The ribonuclease VapC, from Pseudomonadota, poses a problem of mixed chemistry. The site is largely helical, with leucines lying among serines, threonines and exposed backbone, so an antibody has to cover the greasy parts without stranding polar groups that would otherwise bond to water. All the structures and binding outcomes described here are computed, and none is measured.

The target sequence: MILLDTSVWIDHFRQKDAQVAAILQSGLALTHPFVIGELACGSLKSRTSILGLLGTLPQARAAREHEALFFIDRHKLMGQGIGYIDAHLLAATALTEGAKLWTRDKRLGALAQRLELAYLKAAH

The starting antibody Fv: VH: QITLKESGPTLVKPTQTLTLTCTFSGFSIDTDGIAASWIRQPPGKALEWLASIFDFGLPLNNPSLKSRLTVTKDTSKNQVVLTMTNMDPVDTATYYCARLLISESGTLFFDIWGQGTLVTVSS VL: DIQMTQSPSSLSTSVGDRVTITCRASQDIRKRLAWYQQKPGKAPKLLIYAADTLQSGVASRFSGSGSGTDFTFTISSLQPEDVATYFCQQGYRFPATFGQGTKLEIK

Predicted structure:
Amino acid sequence: MILLDTSVWIDHFRQKDAQVAAILQSGLALTHPFVIGELACGSLKSRTSILGLLGTLPQARAAREHEALFFIDRHKLMGQGIGYIDAHLLAATALTEGAKLWTRDKRLGALAQRLELAYLKAAH
Amino acid sequence: QITLKESGPTLVKPTQTLTLTCTFSGFSIDTDGIAASWIRQPPGKALEWLASIFDFGLPLNNPSLKSRLTVTKDTSKNQVVLTMTNMDPVDTATYYCARLLISESGTLFFDIWGQGTLVTVSS
Amino acid sequence: DIQMTQSPSSLSTSVGDRVTITCRASQDIRKRLAWYQQKPGKAPKLLIYAADTLQSGVASRFSGSGSGTDFTFTISSLQPEDVATYFCQQGYRFPATFGQGTKLEIK
């Protein structure tokens, strides 16, 4: 299962990504409440369709506040150039068995890779 | 008045490729909140969803038929095209075009259907 | 995939009677269920979506209820034009899946 972050979704809606489409068609896509929330705050052309589609996908296990703060402290995520939502996505990926995180953010991607949580299968 | 009309062959031979076209009238396939969909019904059996294509161009195919299905749209003609490869007698069914909506509660449902076209797969 | 099981498979009753048809989902689908009517040789017609919301232009004698896994479709007073097969459909996730249908006849 692959958790797609906000940046991956935005790029797909602007210019179709065959890898995102394949992940969706194979039933491997995971969502997260914060990814949905970030997309909902944006200017989406197909807002109803996109938010509706995201609502039909399974969700990664969302970390509770204390779980996320523990995760940040345990893995030394502070001062790494990522935000609280990014830390929640890493935590949710770790809490969801067999999940990997796909992101276009270089800093988040590097952290995900160090934690062995990065989706790397279809690089290129 | 919104209408959907299926067009294409009514008889195909085993192993051939089926191509069906759905034409929308009175409504744009690029409208937010909809997907153009294909659904089939074998004689005397339940409906089976085949594929949908959203206004933003994302196709979703039934995983049970995965590599056999291709759905494309032509916005200039207000049409959606289903291609289904390697046809077999078990694929004999009435093929419907339908409009998929998503309710505010997130319910997927099909509010407008074409009349359907019977496709027979036989030697 | 989410399986949808309808009961009964067929039903014969009289004009004016209350008709009840049930649909069971193999897992929790919340209220994300639709009901359709299909007459012989015709396309399905949407009657109800979101378990209990009547589609525009559909007669008020049709209603739906339920949530989770168990859903009920009701015709309050059967009319002759209601002879058809009725299907439920889960709209919770792809692939959308349909019940086997309930054939409704008049005695």

Numbering runs sequentially along each chain. Binder residues are marked VH or VL, and each variant is built on and compared with the incumbent, the best design so far.

## VH Asp32 to Gln

VH Asp32, in CDR-H1, sits against target Ser46 and Thr48. It hydrogen-bonds to the backbone of Arg47, Thr48 and Ser49, and to the hydroxyls of the last two. For the swap to glutamine, the predicted call is far worse.

The variant yields no reliable pose, so its contacts cannot be read. The aspartate probably caps the start of a target helix, where free backbone NH groups welcome a negative charge, and a longer, neutral amide would do that poorly.

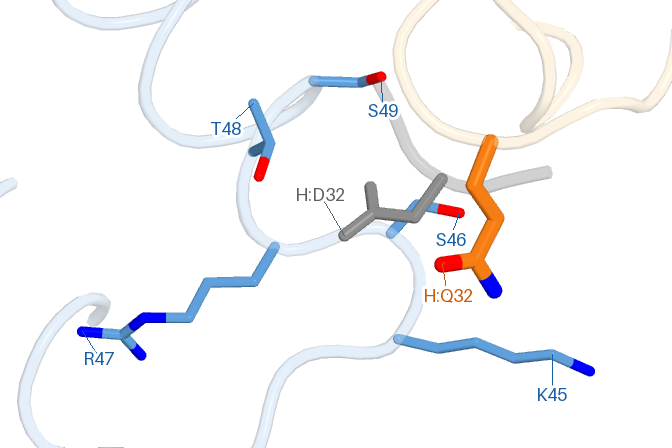
VH Asp32 to Gln, with the old side chain in gray, the new one in orange and target Lys45 through Ser49 in blue. Dashes in these pictures mark polar contacts in a single prediction; the text follows the consensus of the predictions, so the two can differ.

## VH Ile34 to Arg

VH Ile34 only grazes target Ser49. Once it becomes arginine, the binder is expected to grip about as tightly as the incumbent does.

Arginine makes the same marginal contact, suggesting that the interface asks little of this side chain. Isoleucine stays.

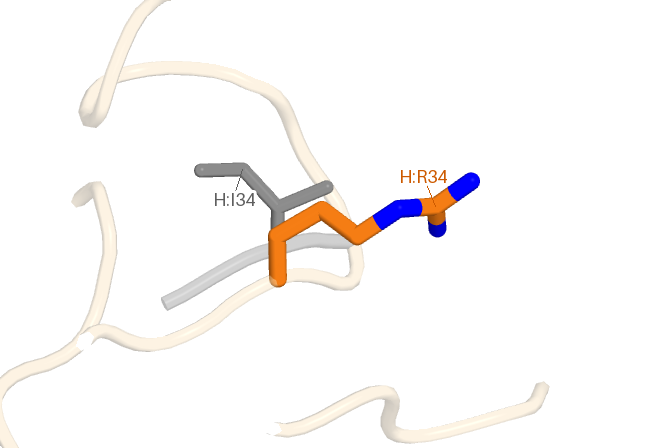
VH Ile34 to Arg, with no target residue near enough to draw.

## VL Phe94 to Lys

VL Phe94, in CDR-L3, rests on target Leu53. With the swap to lysine, the modelled interaction is undermined.

The lysine hydrogen-bonds to the backbone of target Leu24, its own backbone bonds to that of Thr56, and VH Phe54 gains contact with target Ser49. These additions apparently fail to repay losing a ring against leucine and bringing a charge into greasy surroundings.

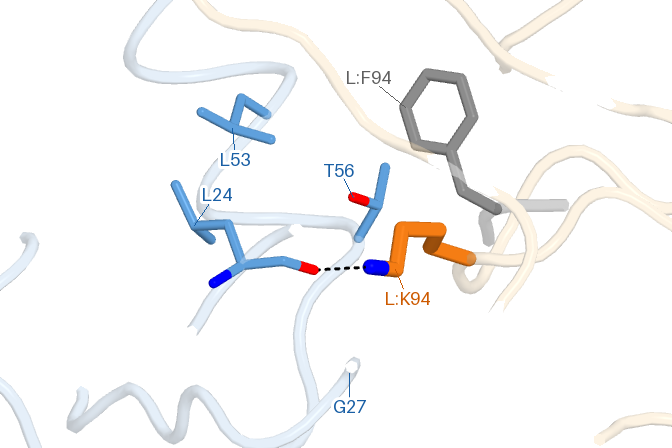
VL Phe94 to Lys, beside target Leu24, Gly27, Leu53 and Thr56.

## VH Pro59 to Phe

VH Pro59, in CDR-H2, hydrogen-bonds through its backbone to target Gln25. In the phenylalanine variant, the predicted interaction is strengthened, and this becomes the incumbent.

The same backbone bond persists and nothing new appears, so the contacts do not explain the gain. Releasing proline's constraint may let the loop settle more comfortably.

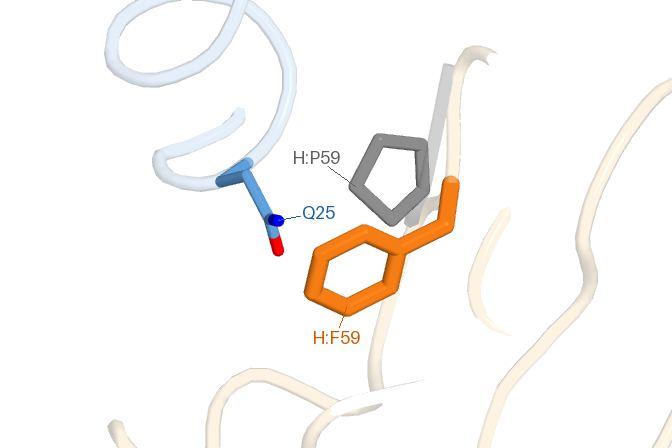
VH Pro59 to Phe, next to target Gln25.

## VH Phe56 to Ile

VH Phe56 lies across target Ser46, Ser49 and Ile50. For isoleucine here, the computed call is far worse.

Isoleucine reaches only Ile50, although VH Leu58 and VL Phe94 pick up contact with target Leu53. A short, branched side chain probably cannot cover the surface that the flat ring spans.

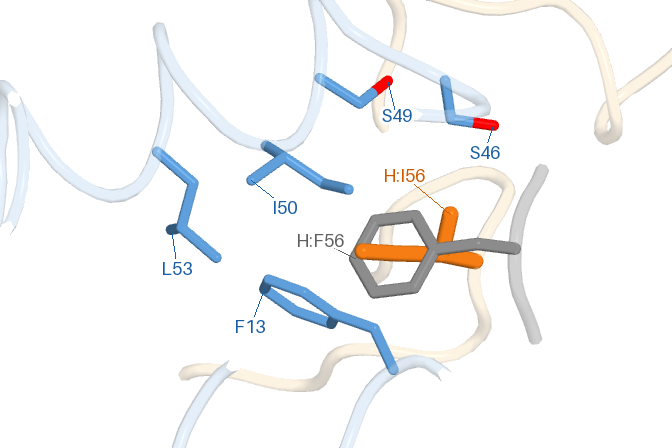
VH Phe56 to Ile, among target Phe13, Ser46, Ser49, Ile50 and Leu53.

## VL Tyr92 to Phe

VL Tyr92 just brushes target Thr56. Once phenylalanine replaces it, the predicted grip is about the same as the incumbent's.

The ring still skims Thr56, so the hydroxyl seems to contribute little. The swap is not kept.

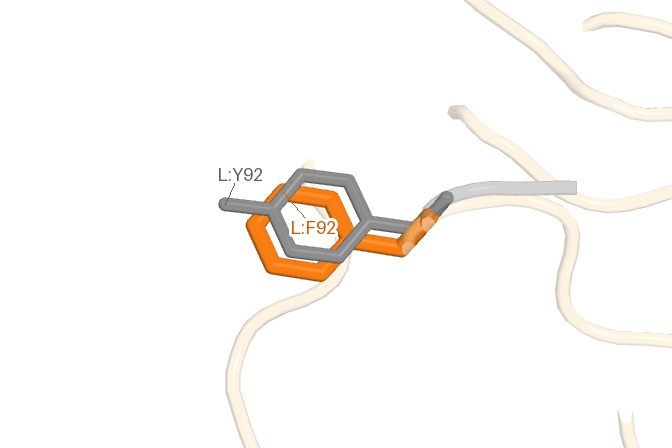
VL Tyr92 to Phe, with no target residue within drawing range.

## VH Leu108 to Phe

VH Leu108, in CDR-H3, leans on target Thr56. With the swap to phenylalanine, the computed interaction is reinforced, and the variant takes over as incumbent.

The partner is still Thr56. A broader ring plausibly covers the threonine's methyl group more fully, improving an existing contact.

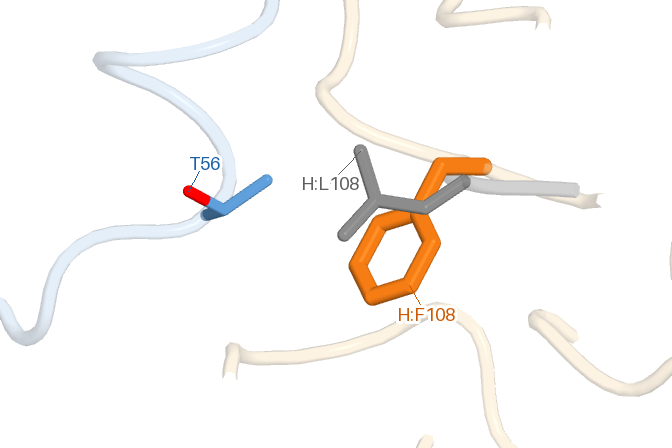
VH Leu108 to Phe, alongside target Thr56.

## VL Arg93 to Asn

VL Arg93 lies against target Thr56 and Pro58. In the asparagine variant, the predicted interaction is greatly weakened.

Asparagine loses Pro58 and scarcely reaches Thr56. The arginine shows no salt bridge here, so its value probably lies in reach, with its long side chain serving as packing surface.

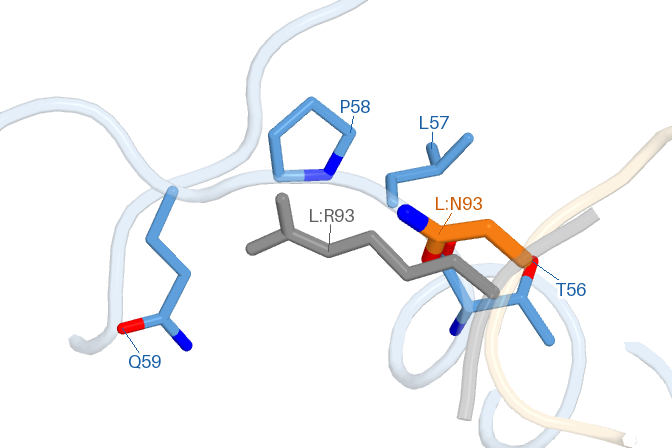
VL Arg93 to Asn, with target Thr56 through Gln59.

## VH Phe56 to Met

In the present incumbent, VH Phe56 touches target Phe13 as well as Ser46, Ser49 and Ile50. For methionine, the modelled call is far worse.

Methionine keeps Phe13 and Ile50 and adds Lys45, but leaves both serines. Its neighbours rearrange too. VH Asp55 gains contact with target Ser46 but loses its bond to Ser49, the VH Gly57 backbone bonds to target His12, and VH Leu58 trades target Ala21 and Leu24 for Trp9. Taken with isoleucine, this suggests that hydrophobicity is insufficient and the ring's shape matters.

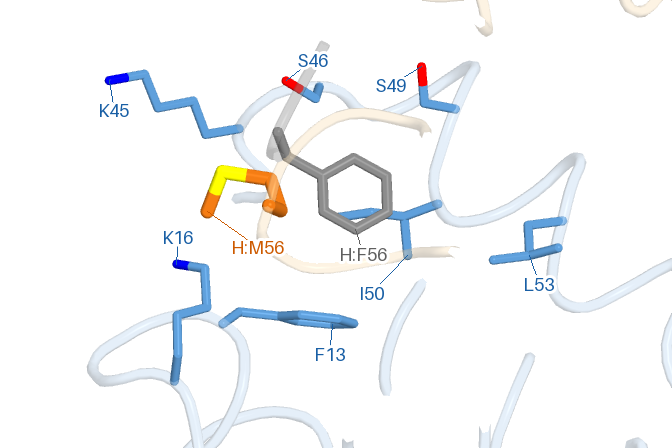
VH Phe56 to Met, amid target residues including Phe13, Lys45, Ser46, Ser49 and Ile50.

## VH Leu60 to Gly

VH Leu60 nestles against target Leu24. Once it becomes glycine, the binder is expected to hold far more loosely than the incumbent does.

Glycine makes no lasting contact. VH Asp55 loses its bond to target Ser49, VH Phe59 loses its backbone bond to target Gln25, and VH Leu58 shifts from target Ala21 toward Phe13 and Leu53. Removing the side chain while freeing the backbone likely unsettles much of CDR-H2.

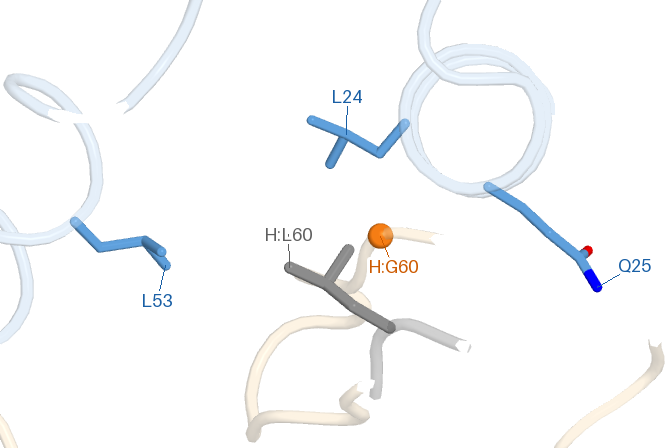
VH Leu60 to Gly, near target Leu24, Gln25 and Leu53.

## VL Phe94 to Tyr

VL Phe94 now rests on target Thr56. With the swap to tyrosine, the predicted interaction is severely undermined.

Tyrosine keeps that contact and adds a bond between its backbone and that of Thr56, while VH Leu60 and VH Asn61 gain target Leu53 and Gln25, respectively. However, VL Arg32 loses its bond to the backbone of target Gly55, and VL Arg93 leaves target Pro58. Accommodating the hydroxyl may displace the light chain; as with lysine, a polar tip seems unwelcome.

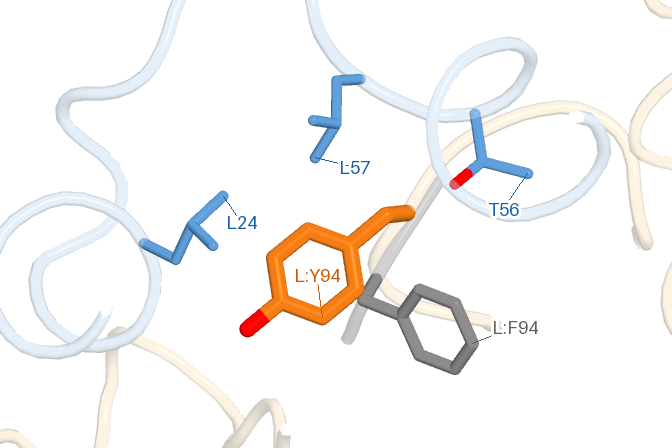
VL Phe94 to Tyr, beside target Leu24, Thr56 and Leu57.

## VH Leu60 to Ile

VH Leu60 still meets target Leu24 in the incumbent. In the isoleucine variant, the computed interaction is preserved, and leucine stays.

Isoleucine only grazes target Gln25, while the VH Phe56 backbone gains a bond to target Lys16. The Leu24 contact thus looks dispensable. Set against glycine, the result suggests that what counts is enough bulk to support the loop.

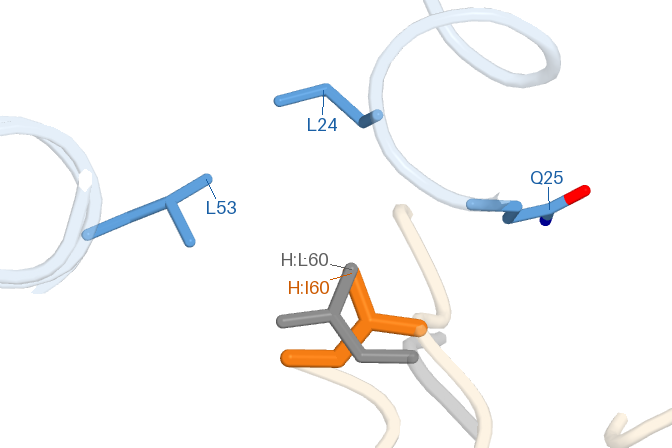
VH Leu60 to Ile, with target Leu24, Gln25 and Leu53.

## VH Phe54 to Met

VH Phe54 presses on target Leu53. For methionine, the predicted call is no real difference, so the incumbent stands.

Methionine contacts target Ser49 instead, VH Leu58 takes up target Leu53, and VH Leu60 leaves target Leu24. Neighbouring hydrophobic residues can apparently share the job of covering Leu53.

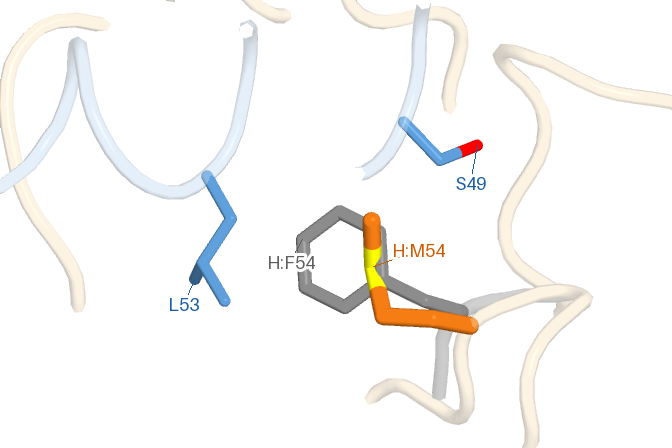
VH Phe54 to Met, near target Ser49 and Leu53.

## VH Ser103 to Leu

VH Ser103, in CDR-H3, has only glancing contact with target Thr48 and Gly52. Once it becomes leucine, the binder is predicted to grip more tightly than the incumbent, and the swap is kept.

Leucine touches the same pair just as lightly, and elsewhere VH Leu60 gains target Gln25. The local contacts offer no clear explanation, though an effect on loop shape is possible.

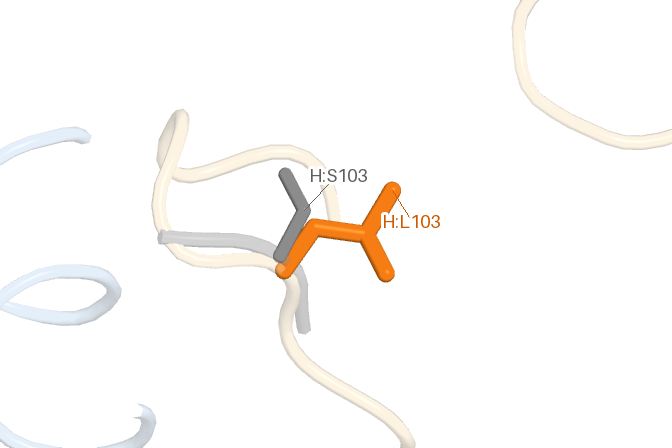
VH Ser103 to Leu, with no target residue close enough to show.

## What the predictions favor

The best design overall carries VH Pro59 to Phe, VH Leu108 to Phe and VH Ser103 to Leu. It is predicted to bind far better than the start, with a confidently modelled interface.

Its sequence: VH: QITLKESGPTLVKPTQTLTLTCTFSGFSIDTDGIAASWIRQPPGKALEWLASIFDFGLFLNNPSLKSRLTVTKDTSKNQVVLTMTNMDPVDTATYYCARLLILESGTFFFDIWGQGTLVTVSS VL: DIQMTQSPSSLSTSVGDRVTITCRASQDIRKRLAWYQQKPGKAPKLLIYAADTLQSGVASRFSGSGSGTDFTFTISSLQPEDVATYFCQQGYRFPATFGQGTKLEIK

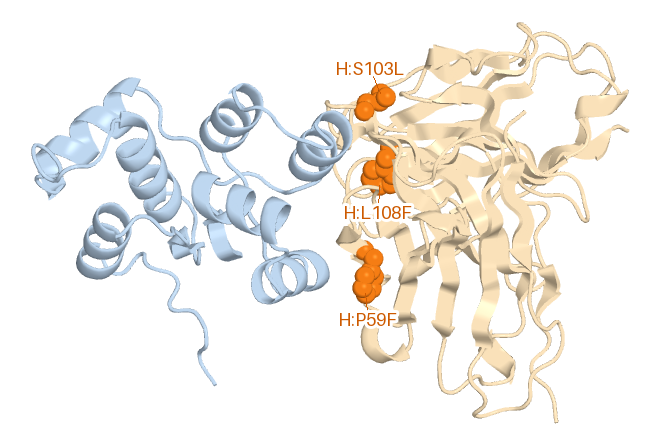
The whole final complex, with the target in pale blue, the binder in pale orange and the side chains that differ from the start as orange spheres.

Around target Ser46 to Ser49, the predictions favor short hydrogen-bond acceptors: aspartate at VH 32, accompanied by the untested VH Asp55. They favor phenylalanine at VH 56 over target Ile50, phenylalanines at VH 108 and VL 94 against target Thr56, and arginine's reach from VL 93 to target Pro58. VH 60 needs bulk, with leucine or isoleucine serving. Phenylalanine at VH 59 and leucine at VH 103 are preferred for less evident reasons, while VH 34, VH 54 and VL 92 tolerate the swaps tried.

The predictions argue against a longer, neutral residue at the helix cap, nonaromatic replacements at VH 56, glycine at VH 60, a short side chain at VL 93 and a polar tip at VL 94, even when the swap brings a new hydrogen bond.